# Side-chain changes in a minibinder against a PaaI family thioesterase

A tyrosine on one helix of the target, a bacterial PaaI family thioesterase, met two of the three helices of a 71-residue minibinder. All structures and binding changes described here were predicted by a computational model, not observed in experiments.

Target sequence: MLEKAVPIIEKTGVKIIGLKDRYAKIVMPFETNINHIGIMYGGSLFILAEFSGGVIYYVSFDSSKFFPIVKEVSIRYRRPAMTDVTLEVALEEEEVQEIQEAADREGKKDWVMDLELKDANGEVCSVVHGTWQLRKFPDKE

Starting binder: MSEIAQYFRRLLEHALDNGDEDLKRDFLYLVAIVAAIAKTAEDPGNKFVVQAKKDFAEFTQVYREVMKENQ

A model of the two together, with the target as the first chain:
Amino acid sequence: MLEKAVPIIEKTGVKIIGLKDRYAKIVMPFETNINHIGIMYGGSLFILAEFSGGVIYYVSFDSSKFFPIVKEVSIRYRRPAMTDVTLEVALEEEEVQEIQEAADREGKKDWVMDLELKDANGEVCSVVHGTWQLRKFPDKE
Amino acid sequence: MSEIAQYFRRLLEHALDNGDEDLKRDFLYLVAIVAAIAKTAEDPGNKFVVQAKKDFAEFTQVYREVMKENQ
Repeated sequence: MLEKAVPIIEKTGVKIIGLKDRYAKIVMPFETNINHIGIMYGGSLFILAEFSGGVIYYVSFDSSKFFPIVKEVSIRYRRPAMTDVTLEVALEEEEVQEIQEAADREGKKDWVMDLELKDANGEVCSVVHGTWQLRKFPDKE
Repeated sequence: MSEIAQYFRRLLEHALDNGDEDLKRDFLYLVAIVAAIAKTAEDPGNKFVVQAKKDFAEFTQVYREVMKENQ
């Protein structure tokens, strides 16, 4: 089961092309995600958005103490995507500290992101508003 | 074994024992993210990618052990 836990994400050909503390840059390729009318499949753009929240979690928060929940992701498709699509996501150090402190104190803390998905020309093709949640692992024993 | 993998074991065992679908969903997202980072990043030498590969390998080991015990 786990060996197959990500087959849909892998099948899109999505690539993480930038990754550092509190920052990720992710590309959804056009060639492997073209729908029946010749534009990028809307489901692939949604995967890019949802995946970005998990990626930014992993490089921003202490994964020995917290795990992520996706609560709600809303995507609006403004124009057809006909190239590779890029998403850049970052959290400020102060944001990360604040979220972790709240999750540590209260067991959980939501964080919200507004994201832009851009085509190869730098044009925003989709916009995302999403809510993720940082959850504290149950007490160590 | 890392703390995240130990926590994963406890969650998986609890979900199986109680049929807790919400908890199952929660850890599947974590697994999916870790696996995807391990498999989709262009720079295999990146410290987060190295850690993700290790975490995913440990999740896979834990999953096999727990599922074998519950057969």

That tyrosine was target Tyr58. Each step altered the current lead, initially the starting binder, and was compared with it. Changes were carried forward only where stated.

## 1. Thr60 to Ser

Binder Thr60, in helix 3, rested against target Glu3. Changing it to Ser left predicted affinity about the same. Serine only grazed target Leu2 and Glu3, suggesting that the threonine methyl group contributed little.

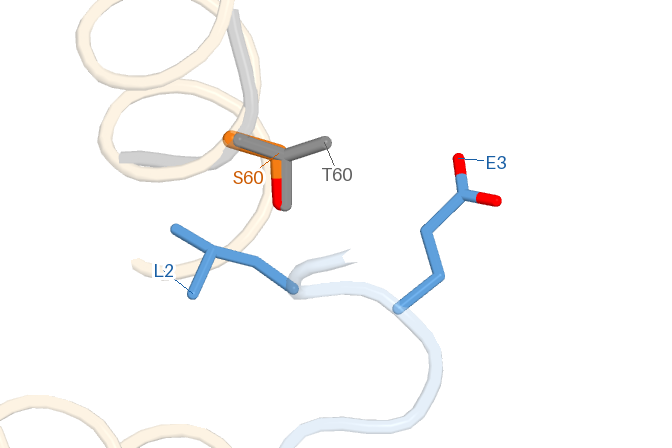
Thr60 to Ser near target Leu2 and Glu3, with the old side chain gray, the new one orange and target residues blue. Each close-up shows one of several predicted models, with close polar atoms joined by dashes; only those that persist from model to model count as bonds in the text.

## 2. Lys39 to Phe

In binder helix 2, Lys39 touched target Val6 and formed a salt bridge with Glu10. The Phe variant was a comparable predicted binder. The ring found no lasting contact, so the salt bridge was perhaps dispensable, or offset by new packing nearby.

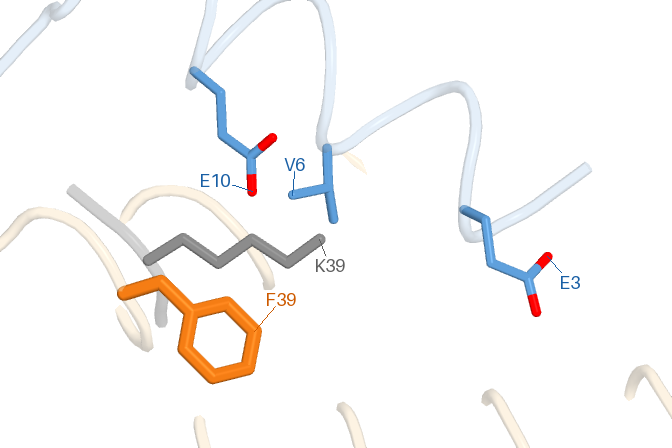
Lys39 to Phe beside target Glu3, Val6 and Glu10.

## 3. Ala41 to Trp and Arg64 to Lys

Binder loop residue Ala41 touched target Ile16, while Arg64 in helix 3 paired with target Glu3. Together, the changes had little effect on predicted binding. Neither new side chain held a steady contact, suggesting that neither original interaction was essential.

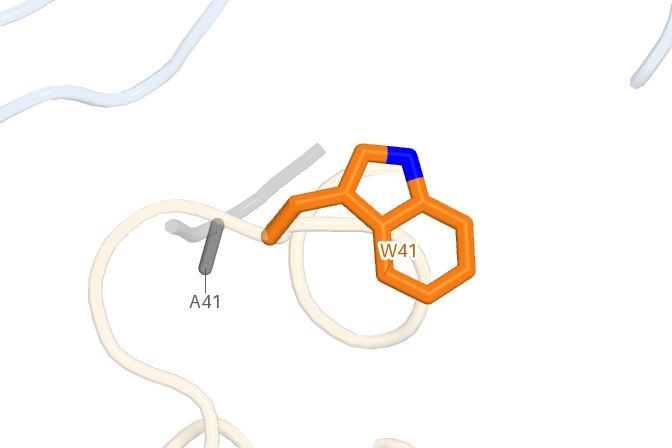
Ala41 to Trp, with the old binder overlaid on the new pose and no target residue near enough to draw.

## 4. Ile4 to Lys

Ile4, in binder helix 1, lay against target Ser63. Lysine was predicted to strengthen binding and entered the current lead. It hydrogen-bonded to target Ser63 and reached Ser64, while binder Leu11 and Leu23 gained contact with target Phe67. A flexible side chain with a polar tip probably suited this serine-bearing loop better.

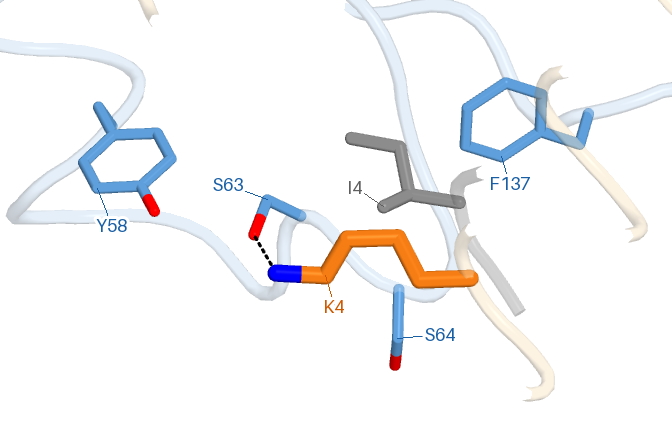
Ile4 to Lys among target Tyr58, Ser63, Ser64 and Phe137.

## 5. Glu42 to Ala

Binder loop residue Glu42 touched target Ile17 and shared a backbone hydrogen bond with Ile16. Predicted affinity hardly moved with alanine. The side-chain contact disappeared, but the hydrogen bond, which needed only main-chain atoms, survived and may have mattered more.

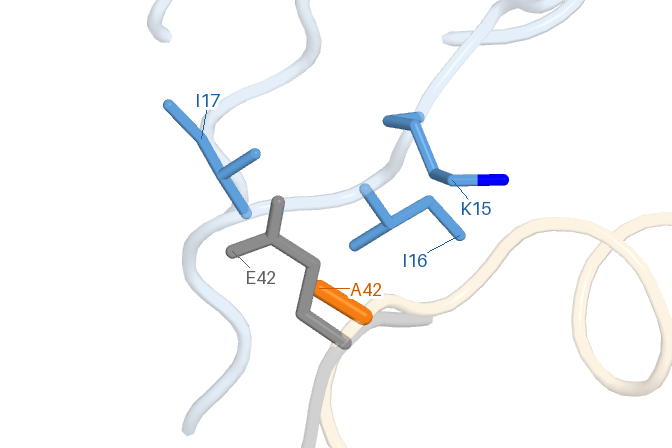
Glu42 to Ala alongside target Lys15, Ile16 and Ile17.

## 6. Ala35 to Tyr and Gln51 to Val

Binder Ala35, in helix 2, sat against target Val6, and Gln51, in helix 3, brushed target Tyr58. The double variant was a far poorer predicted binder. Tyr35 added a hydrogen bond to target Glu10, and Val51 remained peripheral, but binder Thr40 lost its backbone bond to target Ile16. The bulky tyrosine may have displaced helix 2, although neither change was tested alone.

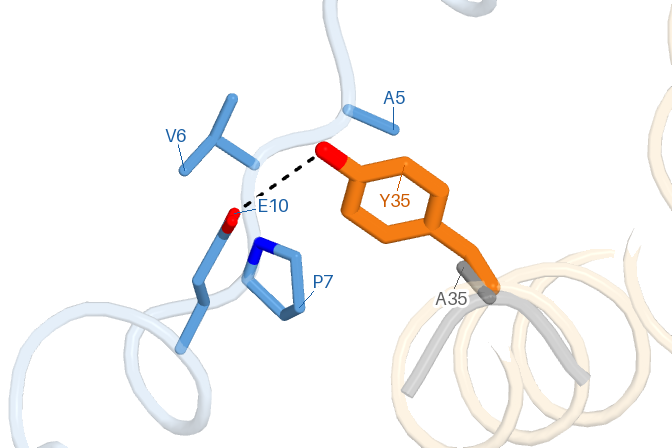
Ala35 to Tyr near target Val6, Pro7 and Glu10.

## 7. Tyr7 to Asn and Ala36 to Phe

Binder Tyr7, in helix 1, touched target Phe137, and Ala36, in helix 2, met target Ile9 and Phe51. Predicted affinity increased, and both changes were kept. Asn7 retained its neighbor and hydrogen-bonded to the backbone of target Ser64. Phe36 extended into a hydrophobic pocket, adding target Val14, Ile16, Ile26 and Val55. Either the new bond or the fuller pocket could have helped.

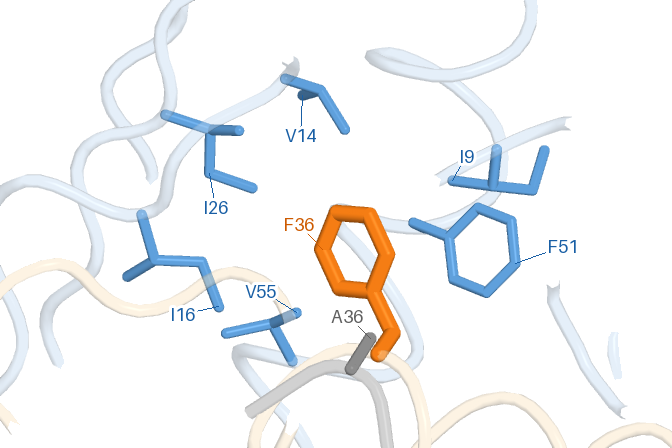
Ala36 to Phe among target Ile9, Val14, Ile16, Ile26, Phe51 and Val55.

## 8. Tyr29 to Arg

Tyr29, in binder helix 2, lay along target Pro68 to Val70, hydrogen-bonding to Trp132 and the backbones of Glu50 and Gly54. Arginine gave similar predicted binding. It stayed against target Val70 and formed a salt bridge with Glu50, plausibly compensating for the lost bonds.

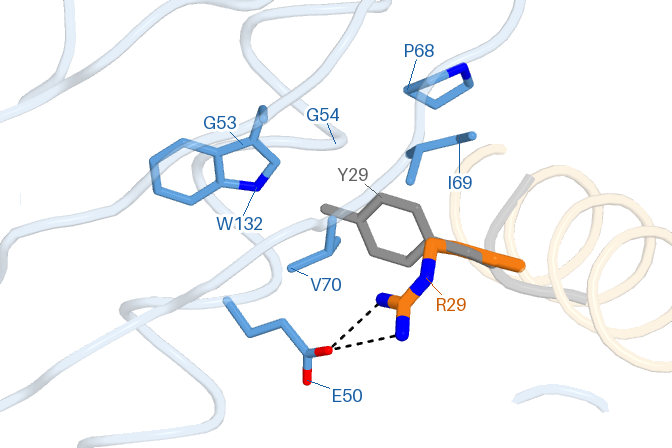
Tyr29 to Arg near target Glu50, Gly54, Val70 and Trp132.

## 9. Leu28 to Ile

Binder Leu28, in helix 2, only skimmed target Leu2. With isoleucine, predicted affinity was essentially unchanged. The new residue made no persistent contact, consistent with a position at the interface edge.

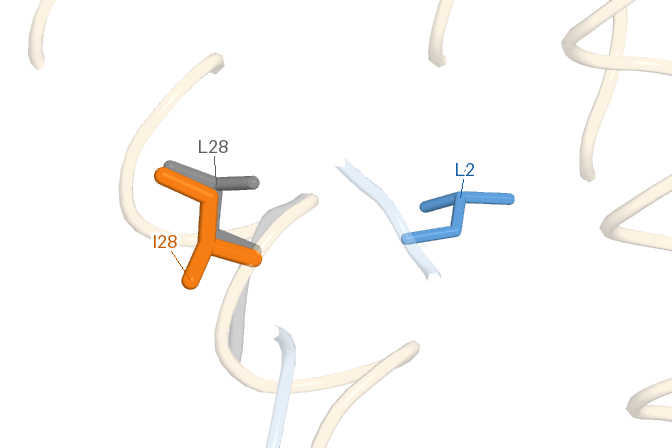
Leu28 to Ile near target Leu2.

## 10. Phe36 to Ile

Binder Phe36 occupied the pocket around target Ile9, Ile26 and Phe51. Isoleucine was predicted to bind about equally well. It retained only target Ile9, while binder Tyr29 and Ile33 picked up target Phe51. Filling the pocket therefore seemed unnecessary, a reason not to credit the ring alone for step 7.

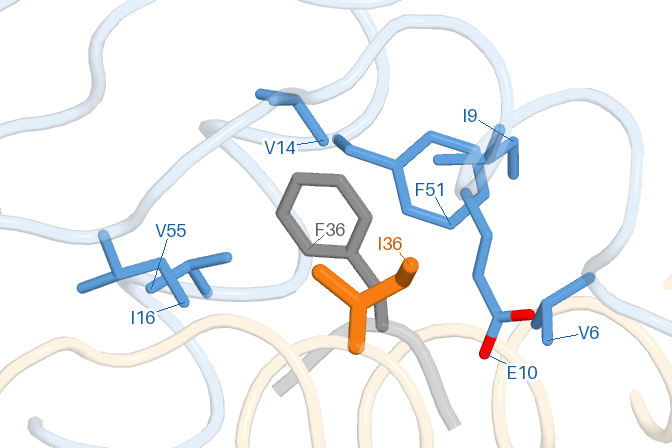
Phe36 to Ile among target Ile9, Val14, Ile16, Phe51 and Val55.

## 11. Phe8 to Ala

Phe8, in binder helix 1, made only glancing contact with target Phe137. The alanine variant was a better predicted binder and became the current lead. Ala8 was equally peripheral, so local contacts did not explain the gain. Binder Asp26 newly met target Phe67, and binder Leu28 met target Leu2, perhaps because the helices settled differently.

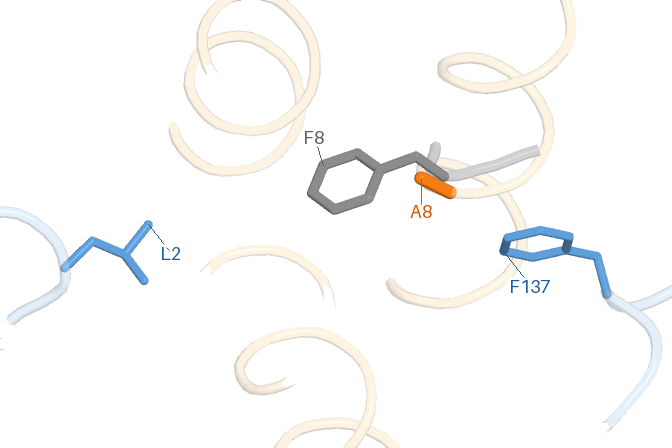
Phe8 to Ala with target Leu2 and Phe137.

## 12. Asp26 to Tyr

Binder Asp26, in helix 2, bordered target Phe67 and Ile69. Predicted binding held steady with tyrosine, which kept both neighbors. Binder Tyr29 lost its bonds to the target backbone, possibly cancelling packing gained nearby.

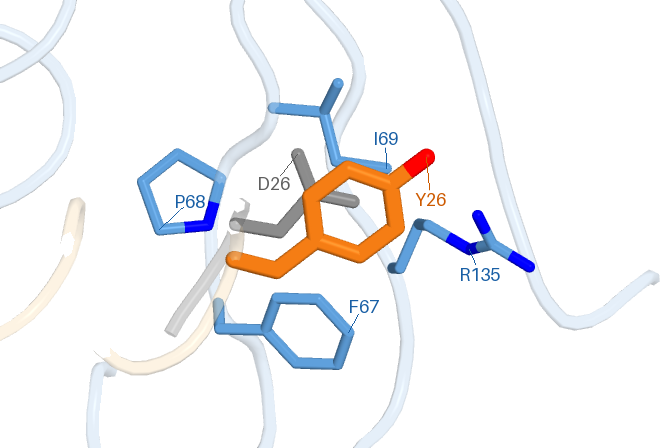
Asp26 to Tyr beside target Phe67, Pro68, Ile69 and Arg135.

## 13. Leu30 to Phe

Leu30, in binder helix 2, contacted target Tyr57 and Phe137. Phenylalanine made no appreciable difference to predicted affinity. It also reached target Phe67 and Pro68, but binder Leu28 lost target Met1 and Leu2, suggesting an even trade.

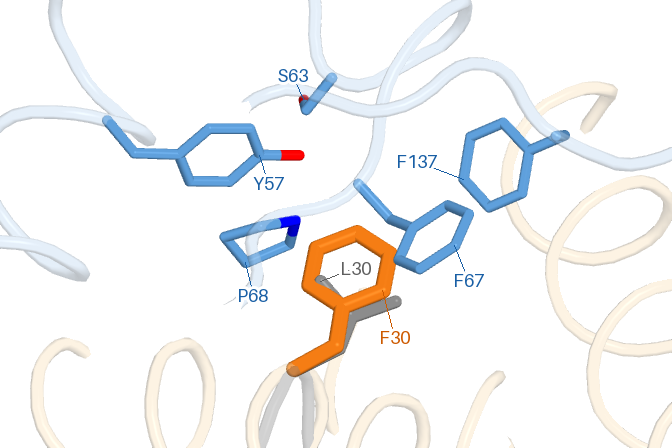
Leu30 to Phe among target Tyr57, Phe67, Pro68 and Phe137.

## 14. Leu28 to Met and Ile33 to Asp

In binder helix 2, Leu28 touched target Met1 and Leu2, and Ile33 faced target Gly54. The pair of changes left predicted binding roughly level. Met28 kept target Leu2, and Asp33 stayed against target Gly54. The contacts did not explain why a charge was tolerated in such nonpolar surroundings.

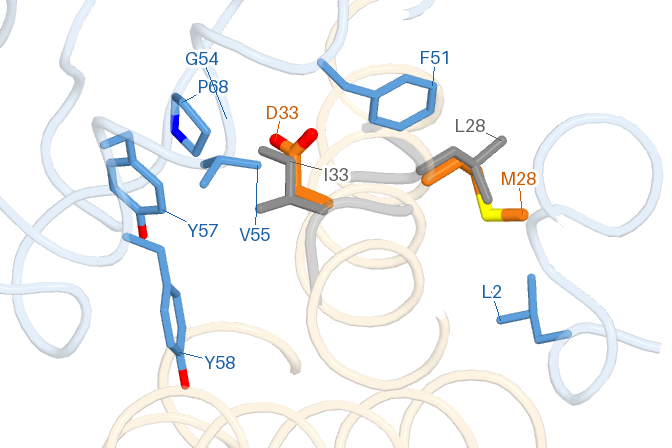
Leu28 to Met and Ile33 to Asp with target Leu2, Phe51, Gly54 and Tyr58.

## 15. Ala52 to Thr

Binder Ala52, in helix 3, touched target Tyr58 and hydrogen-bonded to it through the backbone. Threonine yielded a similar predicted binder. It kept the packing without the bond, while binder Lys4 gained a possibly compensating bond to the same tyrosine.

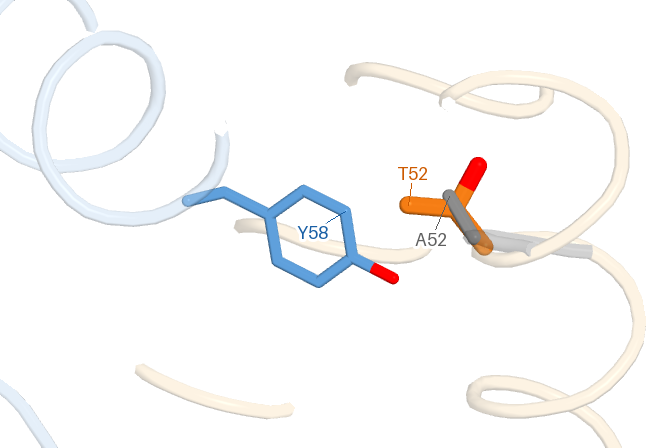
Ala52 to Thr beside target Tyr58.

## 16. Arg10 to Trp and Leu11 to Trp

In binder helix 1, Arg10 touched target Lys140, and Leu11 nestled against target Phe67, Phe137 and Pro138. Predicted affinity decreased with the two tryptophans. Contact with target Pro138 passed from binder position 11 to 10, and binder Leu23 lost target Phe67. Adjacent large rings may have crowded this region, though their separate effects remained unknown.

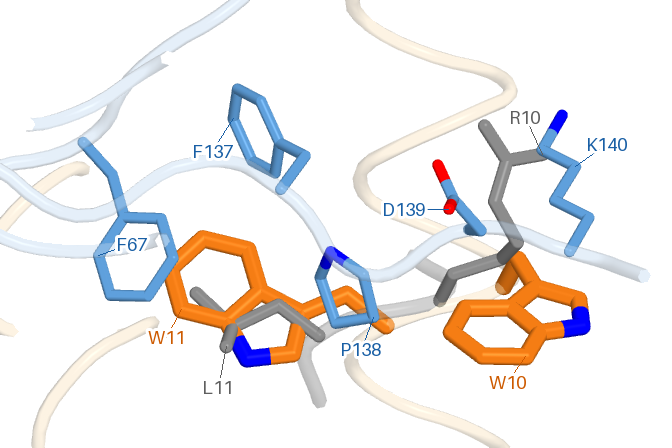
Arg10 to Trp and Leu11 to Trp near target Phe67, Phe137, Pro138 and Lys140.

## 17. Tyr29 to Trp

Binder Tyr29 still touched target Pro68 and Val70 and hydrogen-bonded to Glu50, Gly54 and Trp132. Tryptophan was predicted neither to strengthen nor to weaken binding appreciably. It lost those bonds but added packing against target Glu50, Phe51 and Ile69, which probably made up the difference.

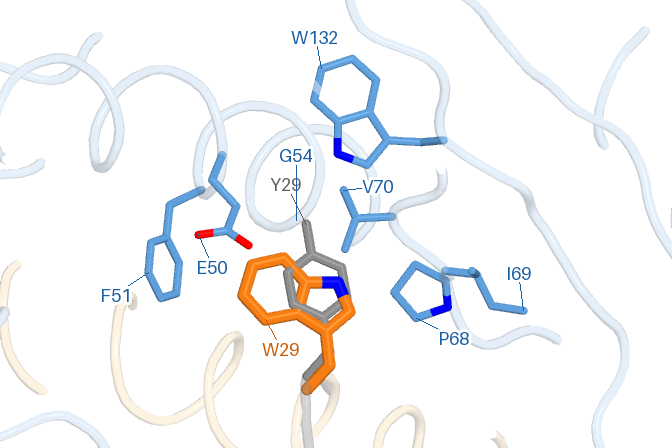
Tyr29 to Trp among target Glu50, Phe51, Pro68, Ile69, Val70 and Trp132.

## The final design and the target's preferences

The best design was the lead from step 11, combining Ile4 to Lys, Tyr7 to Asn, Phe8 to Ala and Ala36 to Phe. It was a far better predicted binder than the start, with a confidently modelled interface.

Final binder: MSEKAQNARRLLEHALDNGDEDLKRDFLYLVAIVAFIAKTAEDPGNKFVVQAKKDFAEFTQVYREVMKENQ

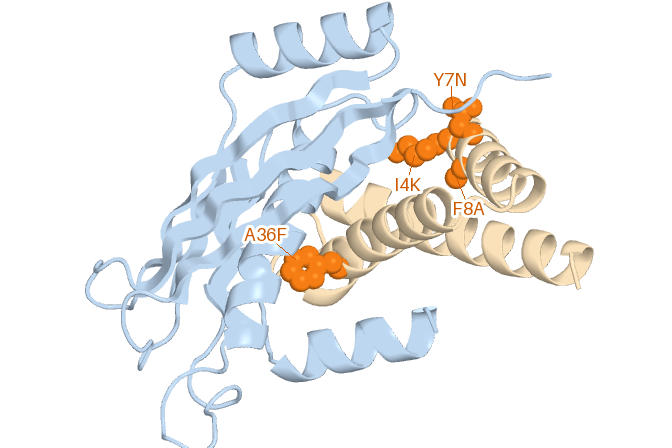
The final complex, with the target pale blue, the binder pale orange and side chains differing from the start as orange spheres.

The predictions favored a largely nonpolar face on binder helix 2, with Leu30, Val34, Phe36 and Ile37 covering the target helix from Phe51 to Tyr58. Binder position 36 accepted Phe or Ile, and position 29 accepted Tyr, Trp or Arg, all long side chains. Binder Thr40 and Glu42 held target Ile16 through backbone bonds, while binder Phe48, Ala52 and Asp55 gathered around target Tyr58.

On binder helix 1, the predictions favored Lys4 near target Ser63 and Ser64, a small residue at position 8, and Asn7, which was introduced only together with Phe36. Extra contacts alone often brought no predicted gain. The combinations to avoid were paired tryptophans at binder positions 10 and 11 and, above all, a bulky Tyr35 together with Val51.